Design review of a nanobody against a halobacterial output domain-containing protein

The target is a halobacterial output domain-containing protein from Halobacteria, possibly a single domain of it.

Target sequence: METEPTTDRLTLHESTSTHQADPDTPPSEAVIDAIAADSSFDALELADEFGPLYDVIDPSALDSLFQSTAGADRCVGSVTFEYAGYRVGVDQTGRVELATLE

Starting nanobody, numbered sequentially rather than by an antibody scheme: QVQLVESGGGMVQPGGSLRLSCAASGFTVYDYNMSWVRRAPGKGPEWVSTIFGGFNVKSYAESVEGRFTISRDNAKNTLYLQMNSLKPEDTALYYCAKGKDPGFQIEPAYWGQGTQVTVSS

Folding the sequences together gives this model.
């Protein structure tokens, strides 16, 4: 039995959405674009309201994670973090999943 | 000077678990992108997981998602990889890797010597 009042990360009526960025869009941009589309804020308003993305994740590290790197075969995976009131998931294809936090 | 010492490898049956450790010295683990990379027999290196420097943000290769967990203990300056539900294809030499700068690159500037994981029935 789930107990809403006793779990620190569970929410009632948590909404989720999925967004797909163009293939050439860096993951950090894809995240911002997805949140802007889902929240009615534009990118500048998001940074003003919630602080810049780099407060929670290094955008350069995020953007490079799925690129082929010297010495490592990189193809497929995902990153999950919290930003701007969302739990954000982003994968190598530019797919961004958003779940609202409470 | 940077040193990374992996341990915790061994032989397990399919479905088993292991916890790898990477004791680090010469730098603060929390400040850098830290990764696990593995090298299976006859293959090049394969990225497994990264924990991002300065954040508690984690990423995983699809092949290990849901089975492996990367973590660090900042007081012990040690990186971990908890490996559950192990499969024969997880057999590899596992390396702890430190990014060069706090920013971008997961490409290793520094490697440990690796710890062998063998999953066989």
């Amino acid at each position: 039995m789930e107990t809403e009042p006793t779990t620190d990360r569970l929410t009632l009526h948590e909404s989720t959405s999925t967004h797909q960025a163009d293939p050439d869009t860096p993951p950090s941009e894809a995240v911002i674009d997805a949140i802007a589309a889902d929240s009615s804020f534009d990118a500048l308003e998001l940074a003003d309201e919630f602080g810049p993305l780099y407060d929670v994740i290094d955008p350069s590290a995020l953007d490079s994670l799925f690129q082929s790197t010297a010495g490592a075969d990189r193809c497929v995976g995902s990153v999950t973090f919290e930003y701007a009131g969302y739990r954000v998931g982003v994968d190598q294809t530019g797919r961004v999943e958003l779940a609202t936090l409470e | 000077q940077v040193q990374l010492v992996e341990s915790g490898g061994g032989m397990v049956q399919p479905g088993g678990s292991l916890r790898l450790s990477c004791a680090a010295s010469g730098f603060t683990v929390y400040d850098y992108n830290m990764s696990w990379v593995r090298r299976a027999p006859g293959k090049g290196p394969e990225w497994v997981s990264t924990i991002f420097g300065g954040f508690n943000v984690k990423s995983y290769a699809e092949s290990v998602e849901g089975r492996f967990t990367i973590s660090r203990d900042n007081a012990k300056n040690t990186l971990y990889l908890q490996m559950n539900s192990l499969k024969p294809e997880d057999t590899a030499l596992y390396y702890c890797a430190k990014g060069k700068d706090p920013g971008f690159q997961i490409e290793p500037a520094y490697w440990g010597q690796g710890t062998q994981v063998t999953v066989s029935s």

Every structure and every effect on binding described here is a computer prediction, not a measurement.

Trial 1 applies S59N + I106L to the starting design, the first incumbent, and predicted affinity falls. In the incumbent, Ser59 of CDR2 rests against the target's Val79, and Ile106 of CDR3 against its Leu65 and Thr69. The variant cannot be placed reliably on the target, so its contacts are unknown. Either the larger amide at 59 or the altered branching at 106 could spoil the fit, and neither edit is kept.

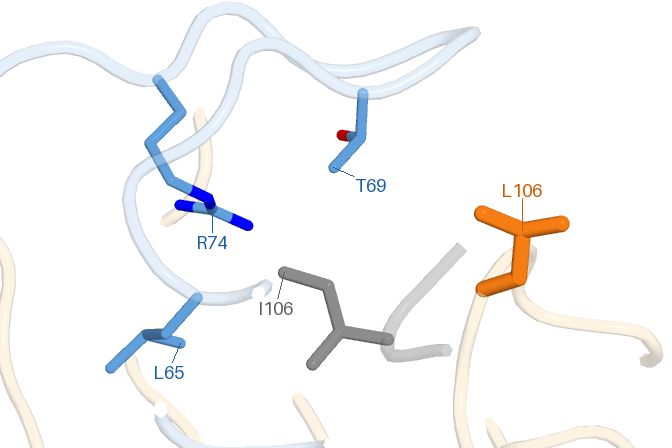
I106L laid onto the incumbent's pose, with the old side chain in gray, the new one in orange, and target residues Leu65, Thr69 and Arg74 in blue. Dashes in these pictures mark polar contacts in a single prediction; a bond that most other predictions lack is treated as absent in the text.

Trial 2, F52L + V57N, is expected to give a weaker binder. Both CDR2 residues meet a hydrophobic patch on the target: Phe52 lies against Ile57, Ala61, Leu62, Leu65 and Val79, and Val57 against Ile57 and Phe81. No dependable binding mode emerges for the variant. Shrinking one side chain and making the other polar plausibly leaves the patch poorly covered, though the effects cannot be separated.

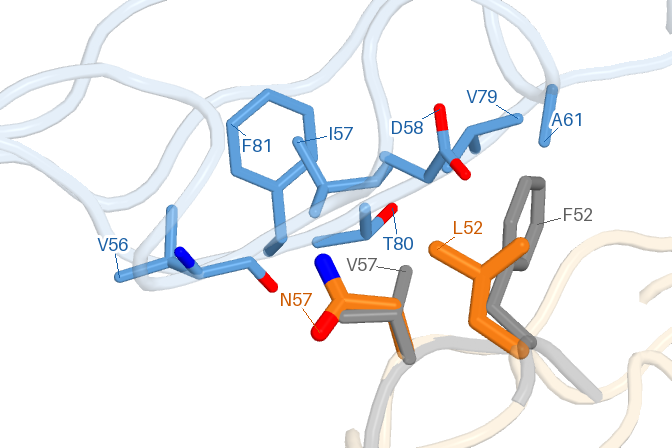
F52L + V57N laid onto the incumbent's pose, near target residues including Ile57, Ala61, Val79 and Phe81.

Trial 3 makes F52H alone, and computed binding goes down. Histidine keeps a flat ring but is smaller and more polar, and the variant's position on the target is uncertain. The aliphatic target side chains around the binder's Phe52 seem to need a nonpolar partner more than a ring as such, and phenylalanine stays.

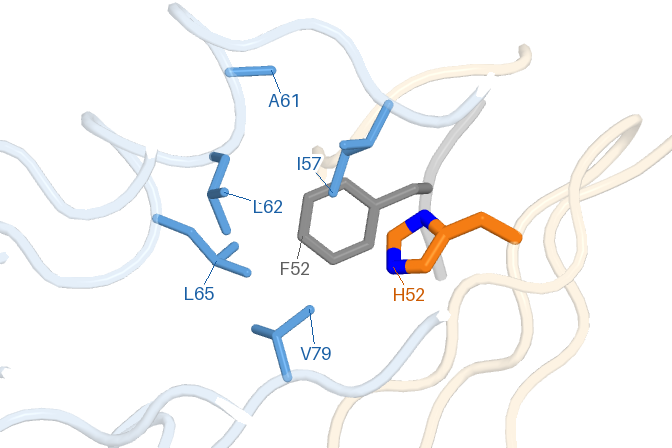
F52H with target residues Ile57, Ala61, Leu62, Leu65 and Val79.

In trial 4, S59R, predicted affinity is lower. The small serine beside the target's Val79 becomes long and positively charged, and the complex is no longer modelled with confidence. Arginine may lack room here, or its charge may be hard to accommodate next to a hydrophobic strand residue.

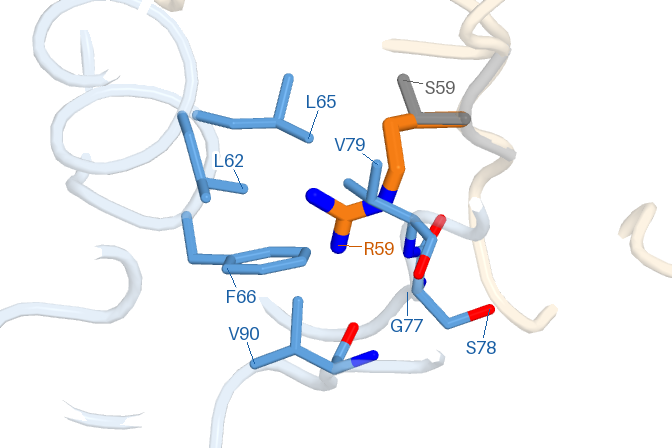
S59R laid onto the incumbent's pose, among target residues including Leu62, Leu65, Phe66 and Val79.

Trial 5 combines K58Y + S59N, and predicted affinity falls. The incumbent's Lys58, in CDR2, only grazes the target strand at Ser78, Val79 and Thr80, while Ser59 sits against Val79. The variant yields no trustworthy contacts. Asparagine at 59 is shared with trial 1, which casts suspicion on it without isolating it, and both edits are dropped.

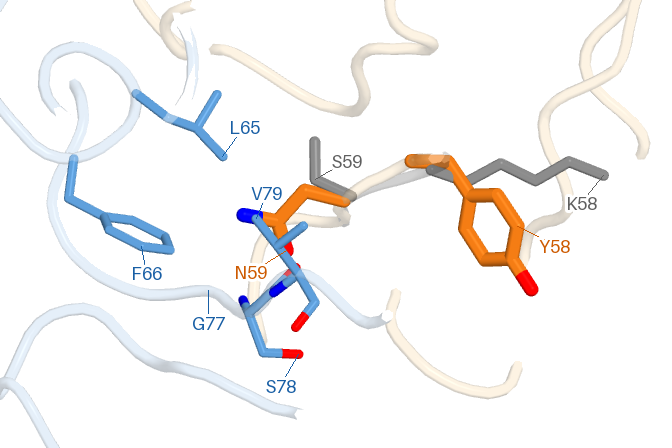
K58Y + S59N laid onto the incumbent's pose, with target residues Leu65, Phe66, Gly77, Ser78 and Val79.

With S59H, trial 6 is expected to produce a weaker binder. A polar ring replaces the serine next to the target's Val79, and the nanobody finds no well-defined placement. Taken with the arginine result, this suggests that position 59 has little tolerance for large polar side chains.

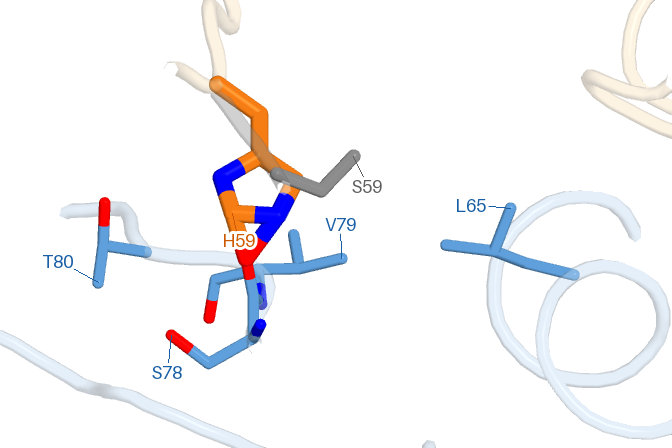
S59H with target residues Leu65, Ser78, Val79 and Thr80.

Trial 7 is F55N, and computed binding goes down. Phe55, in CDR2, lies along the target's Tyr54, Val56, Ile57 and Asp58. Where asparagine would sit is unresolved, but a small amide probably cannot replace the broad nonpolar face that phenylalanine offers this stretch. The incumbent is unchanged.

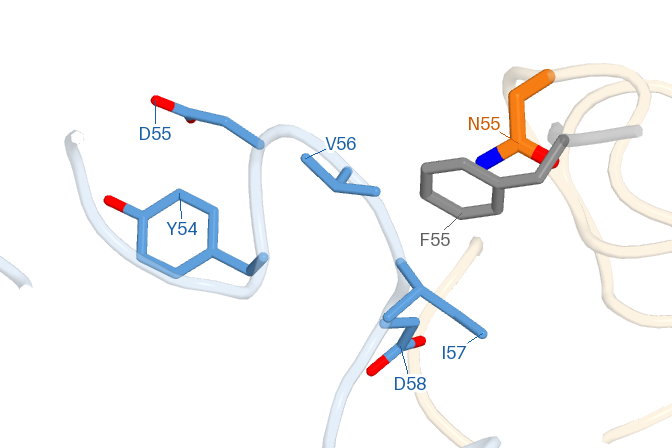
F55N beside the target stretch from Tyr54 to Asp58.

Trial 8 pairs K58Y + E107F, and predicted affinity is about the same. Where Lys58 only brushed the target strand, Tyr58 forms a backbone-to-backbone hydrogen bond with its Thr80. In CDR3, Glu107 had rested on the target's Ala70, whereas Phe107 finds no consistent partner. A gain and a loss may cancel, or both may matter little, and neither edit is carried forward. That tyrosine is tolerated here points further toward S59N as the problem in trial 5.

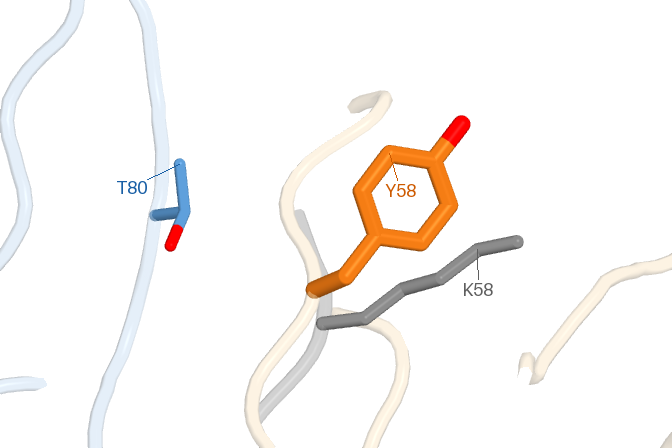
K58Y with target residue Thr80.

In trial 9, N33E, predicted affinity falls. Asn33 of CDR1 makes only glancing contact with the target's Ala61, and the variant has no reliable bound arrangement, so the contacts do not explain the loss. One possibility is that a longer, negatively charged side chain is unwelcome against this acidic target.

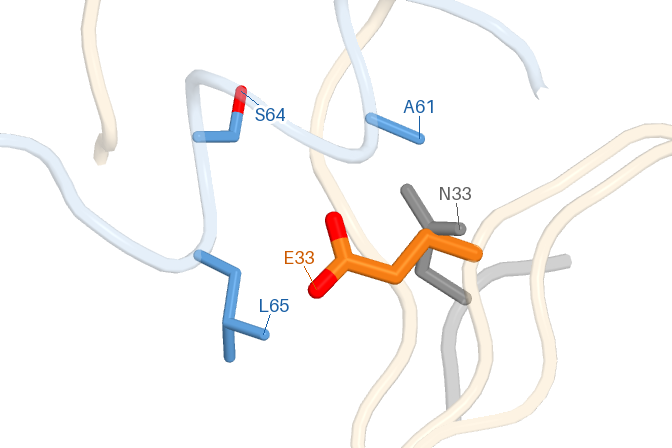
N33E with target residues Ala61, Ser64 and Leu65.

Trial 10 makes F55K, and predicted affinity is lower. Lysine might seem a match for the target's Asp58, which the binder's Phe55 touches, but no convincing complex appears to support such a pairing. Any charge attraction apparently fails to repay the loss of the ring against the target's Tyr54, Val56 and Ile57.

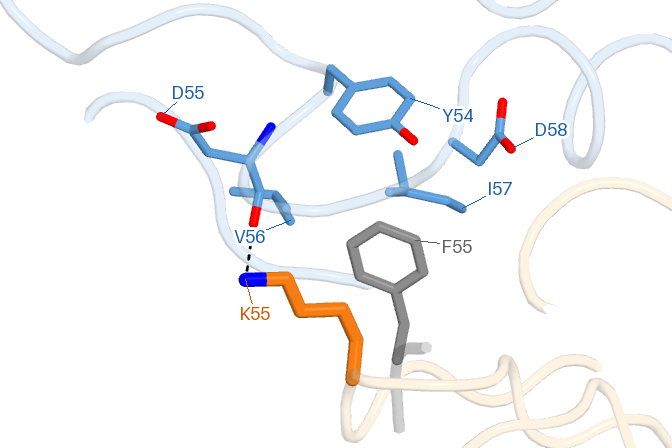
F55K with target residues Tyr54, Asp55, Val56, Ile57 and Asp58.

For trial 11, F55T + P102R, computed binding goes down. Threonine offers much less surface than the binder's Phe55, while arginine replaces a rigid CDR3 proline that just reaches the target's Asp58. The variant's placement is too uncertain to interpret. Earlier trials make the missing ring a plausible cause, but a looser CDR3 could also contribute.

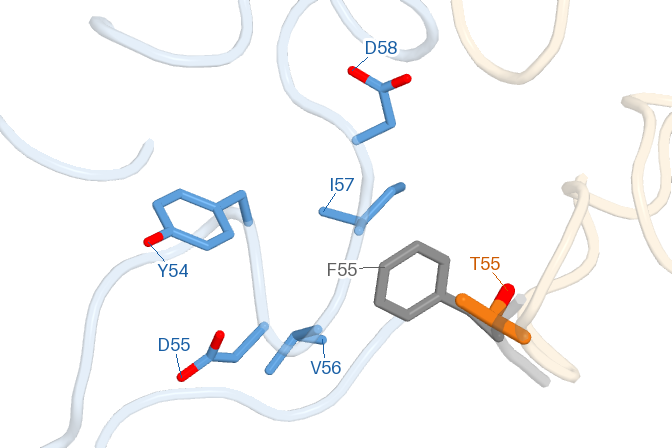
F55T alongside target residues Tyr54 through Asp58.

The variant in trial 12, F55W, is expected to be a weaker binder. Tryptophan preserves aromatic character at the position facing the target's Tyr54, Val56, Ile57 and Asp58, yet no clear binding mode results. Aromaticity alone seems insufficient, and the larger ring system may not fit where phenylalanine does.

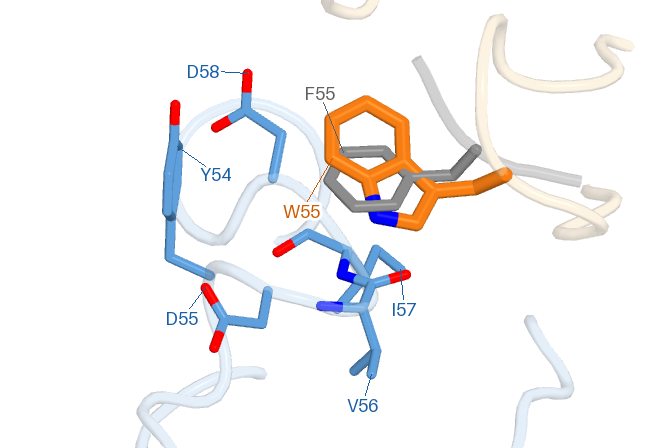
F55W with target residues Tyr54, Asp55, Val56, Ile57 and Asp58.

Trial 13 tries F55L, and predicted affinity falls. Leucine is hydrophobic but smaller and not flat, and its contacts cannot be established. Since polar, charged, larger and smaller replacements have all lost ground, the starting pose appears to depend on how phenylalanine's particular shape meets the target around Val56 and Ile57. The starting design is still the incumbent.

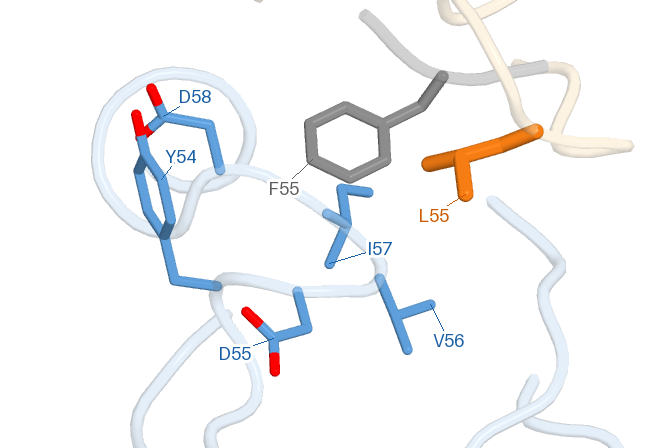
F55L next to the target segment from Tyr54 to Asp58.

Trial 14 makes S59T, and predicted affinity rises. Threonine sits against the target's Val79 as serine did, keeping the hydroxyl and adding a methyl group. That small nonpolar addition, on a residue that favors extended backbone, may suit the target strand in a way that asparagine, histidine and arginine do not.

The nanobody also shifts on the target, and its framework gains contacts. Trp47 now leans on the target's Val76, Tyr60 makes a backbone-to-backbone hydrogen bond with its Gly77, and Glu62 hydrogen bonds to its Gln92. In exchange, the binder's Phe52 leaves the target's Ile57 and Ala61, and Phe55 also loses Ile57. The benefit may therefore come from the whole rearrangement as much as from the methyl group. The S59T variant becomes the incumbent.

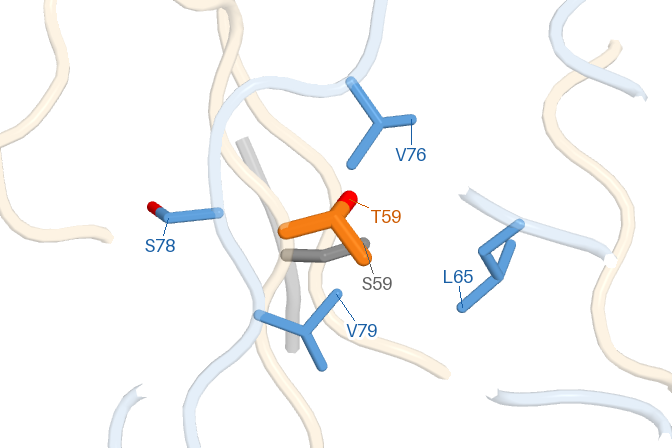
S59T with target residues Leu65, Val76, Ser78 and Val79.

Trial 15 adds K58M, and computed binding goes up. In the shifted pose, the binder's Lys58 already shares a main-chain hydrogen bond with the target's Thr80, and Met58 keeps it, so the contacts do not account for the gain. An uncharged side chain of similar length may simply lie more comfortably beside the paired strands. K58M joins S59T in the incumbent.

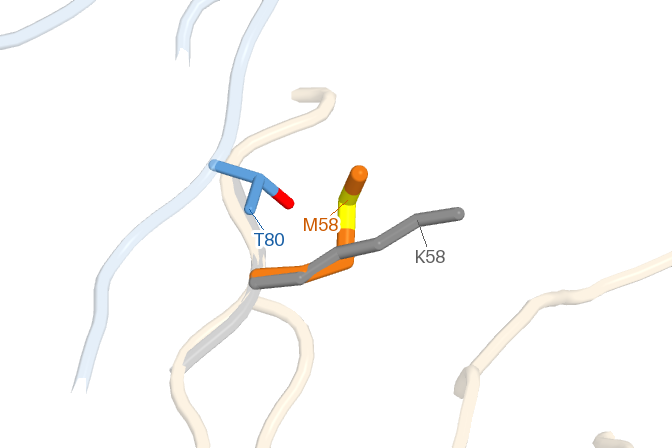
K58M with target residue Thr80.

Trial 16 adds F55R + F104W, and the result is expected to be a stronger binder. In the incumbent, Phe55 now only skims the target's Asp55 and Val56, and Arg55 likewise only skims Val56. Phe104 of CDR3, which began against the target's Ser60, now covers its Ile57, Asp58 and Ala61, and Trp104 meets the same residues with a larger ring system. Elsewhere, the backbone of the binder's Glu62 gains a hydrogen bond to that of the target's Cys75.

Tryptophan may cover its patch more fully, and arginine may suit the acidic surroundings, although no salt bridge is seen. Neither edit is tested alone, so neither can take the credit. Position 55 probably accepts a change now because the shifted pose has already given up its close packing. Both edits are kept.

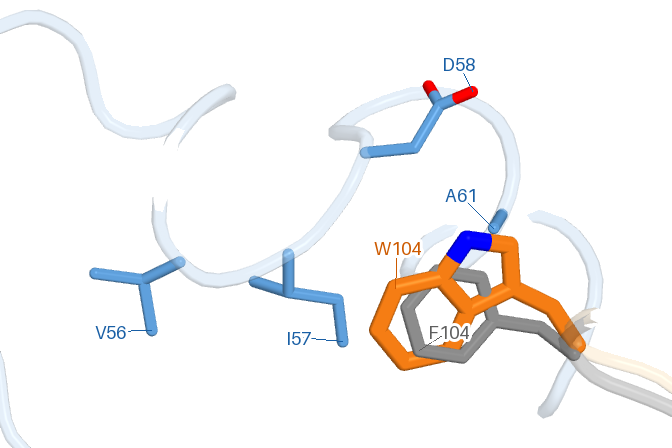
F104W with target residues Val56, Ile57, Asp58 and Ala61.

The best design overall carries F55R + K58M + S59T + F104W. Its predicted affinity is far higher than that of the starting nanobody, and its interface is modelled with confidence.

Final sequence: QVQLVESGGGMVQPGGSLRLSCAASGFTVYDYNMSWVRRAPGKGPEWVSTIFGGRNVMTYAESVEGRFTISRDNAKNTLYLQMNSLKPEDTALYYCAKGKDPGWQIEPAYWGQGTQVTVSS

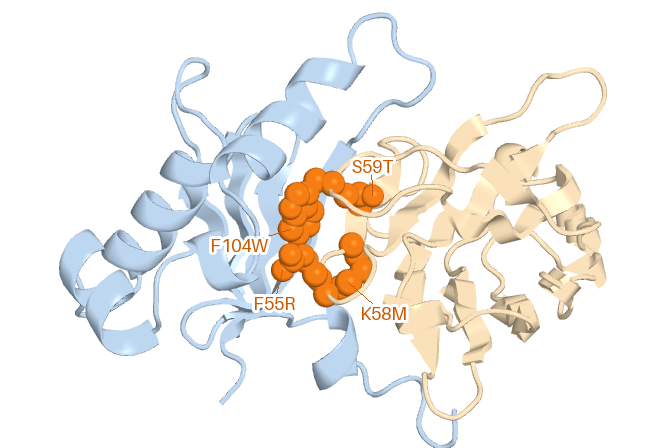
The whole final complex, with the target in pale blue, the binder in pale orange and the side chains changed by F55R + K58M + S59T + F104W as orange spheres.

The predictions favor a binder that pairs its backbone with the target's loop and strand from Cys75 to Thr80. The binder's Met58 bonds to Thr80, Tyr60 to Gly77 and Ser78, and Glu62 to Cys75, with Glu62 also hydrogen bonding to the target's Gln92. Along this stretch they favor compact threonine at 59, against the target's Val79, and methionine over lysine at 58.

They also favor hydrophobic cover around that pairing: Val57 on the target's Ile57 and Phe81, Phe52 on its Leu65, and a large aromatic at 104 over its Ile57, Asp58 and Ala61. The binder's Trp47 and Ile106 both meet the target's Arg74, and Trp47 also covers Val76. Framework Glu65 rests on the target's Ser78 but lies near the like-charged Asp91, a possible liability that no trial tests.

The predictions argue against large or charged side chains at 59, histidine at 52 and glutamate at 33, and less directly against asparagine at 57 or 59 and leucine at 52, which appear only in paired edits. All of those results come from the starting pose. Position 55 shows why that matters: phenylalanine is favored while it lies closely against the target, but appears replaceable once it sits at the rim, so preferences deserve retesting whenever the pose moves.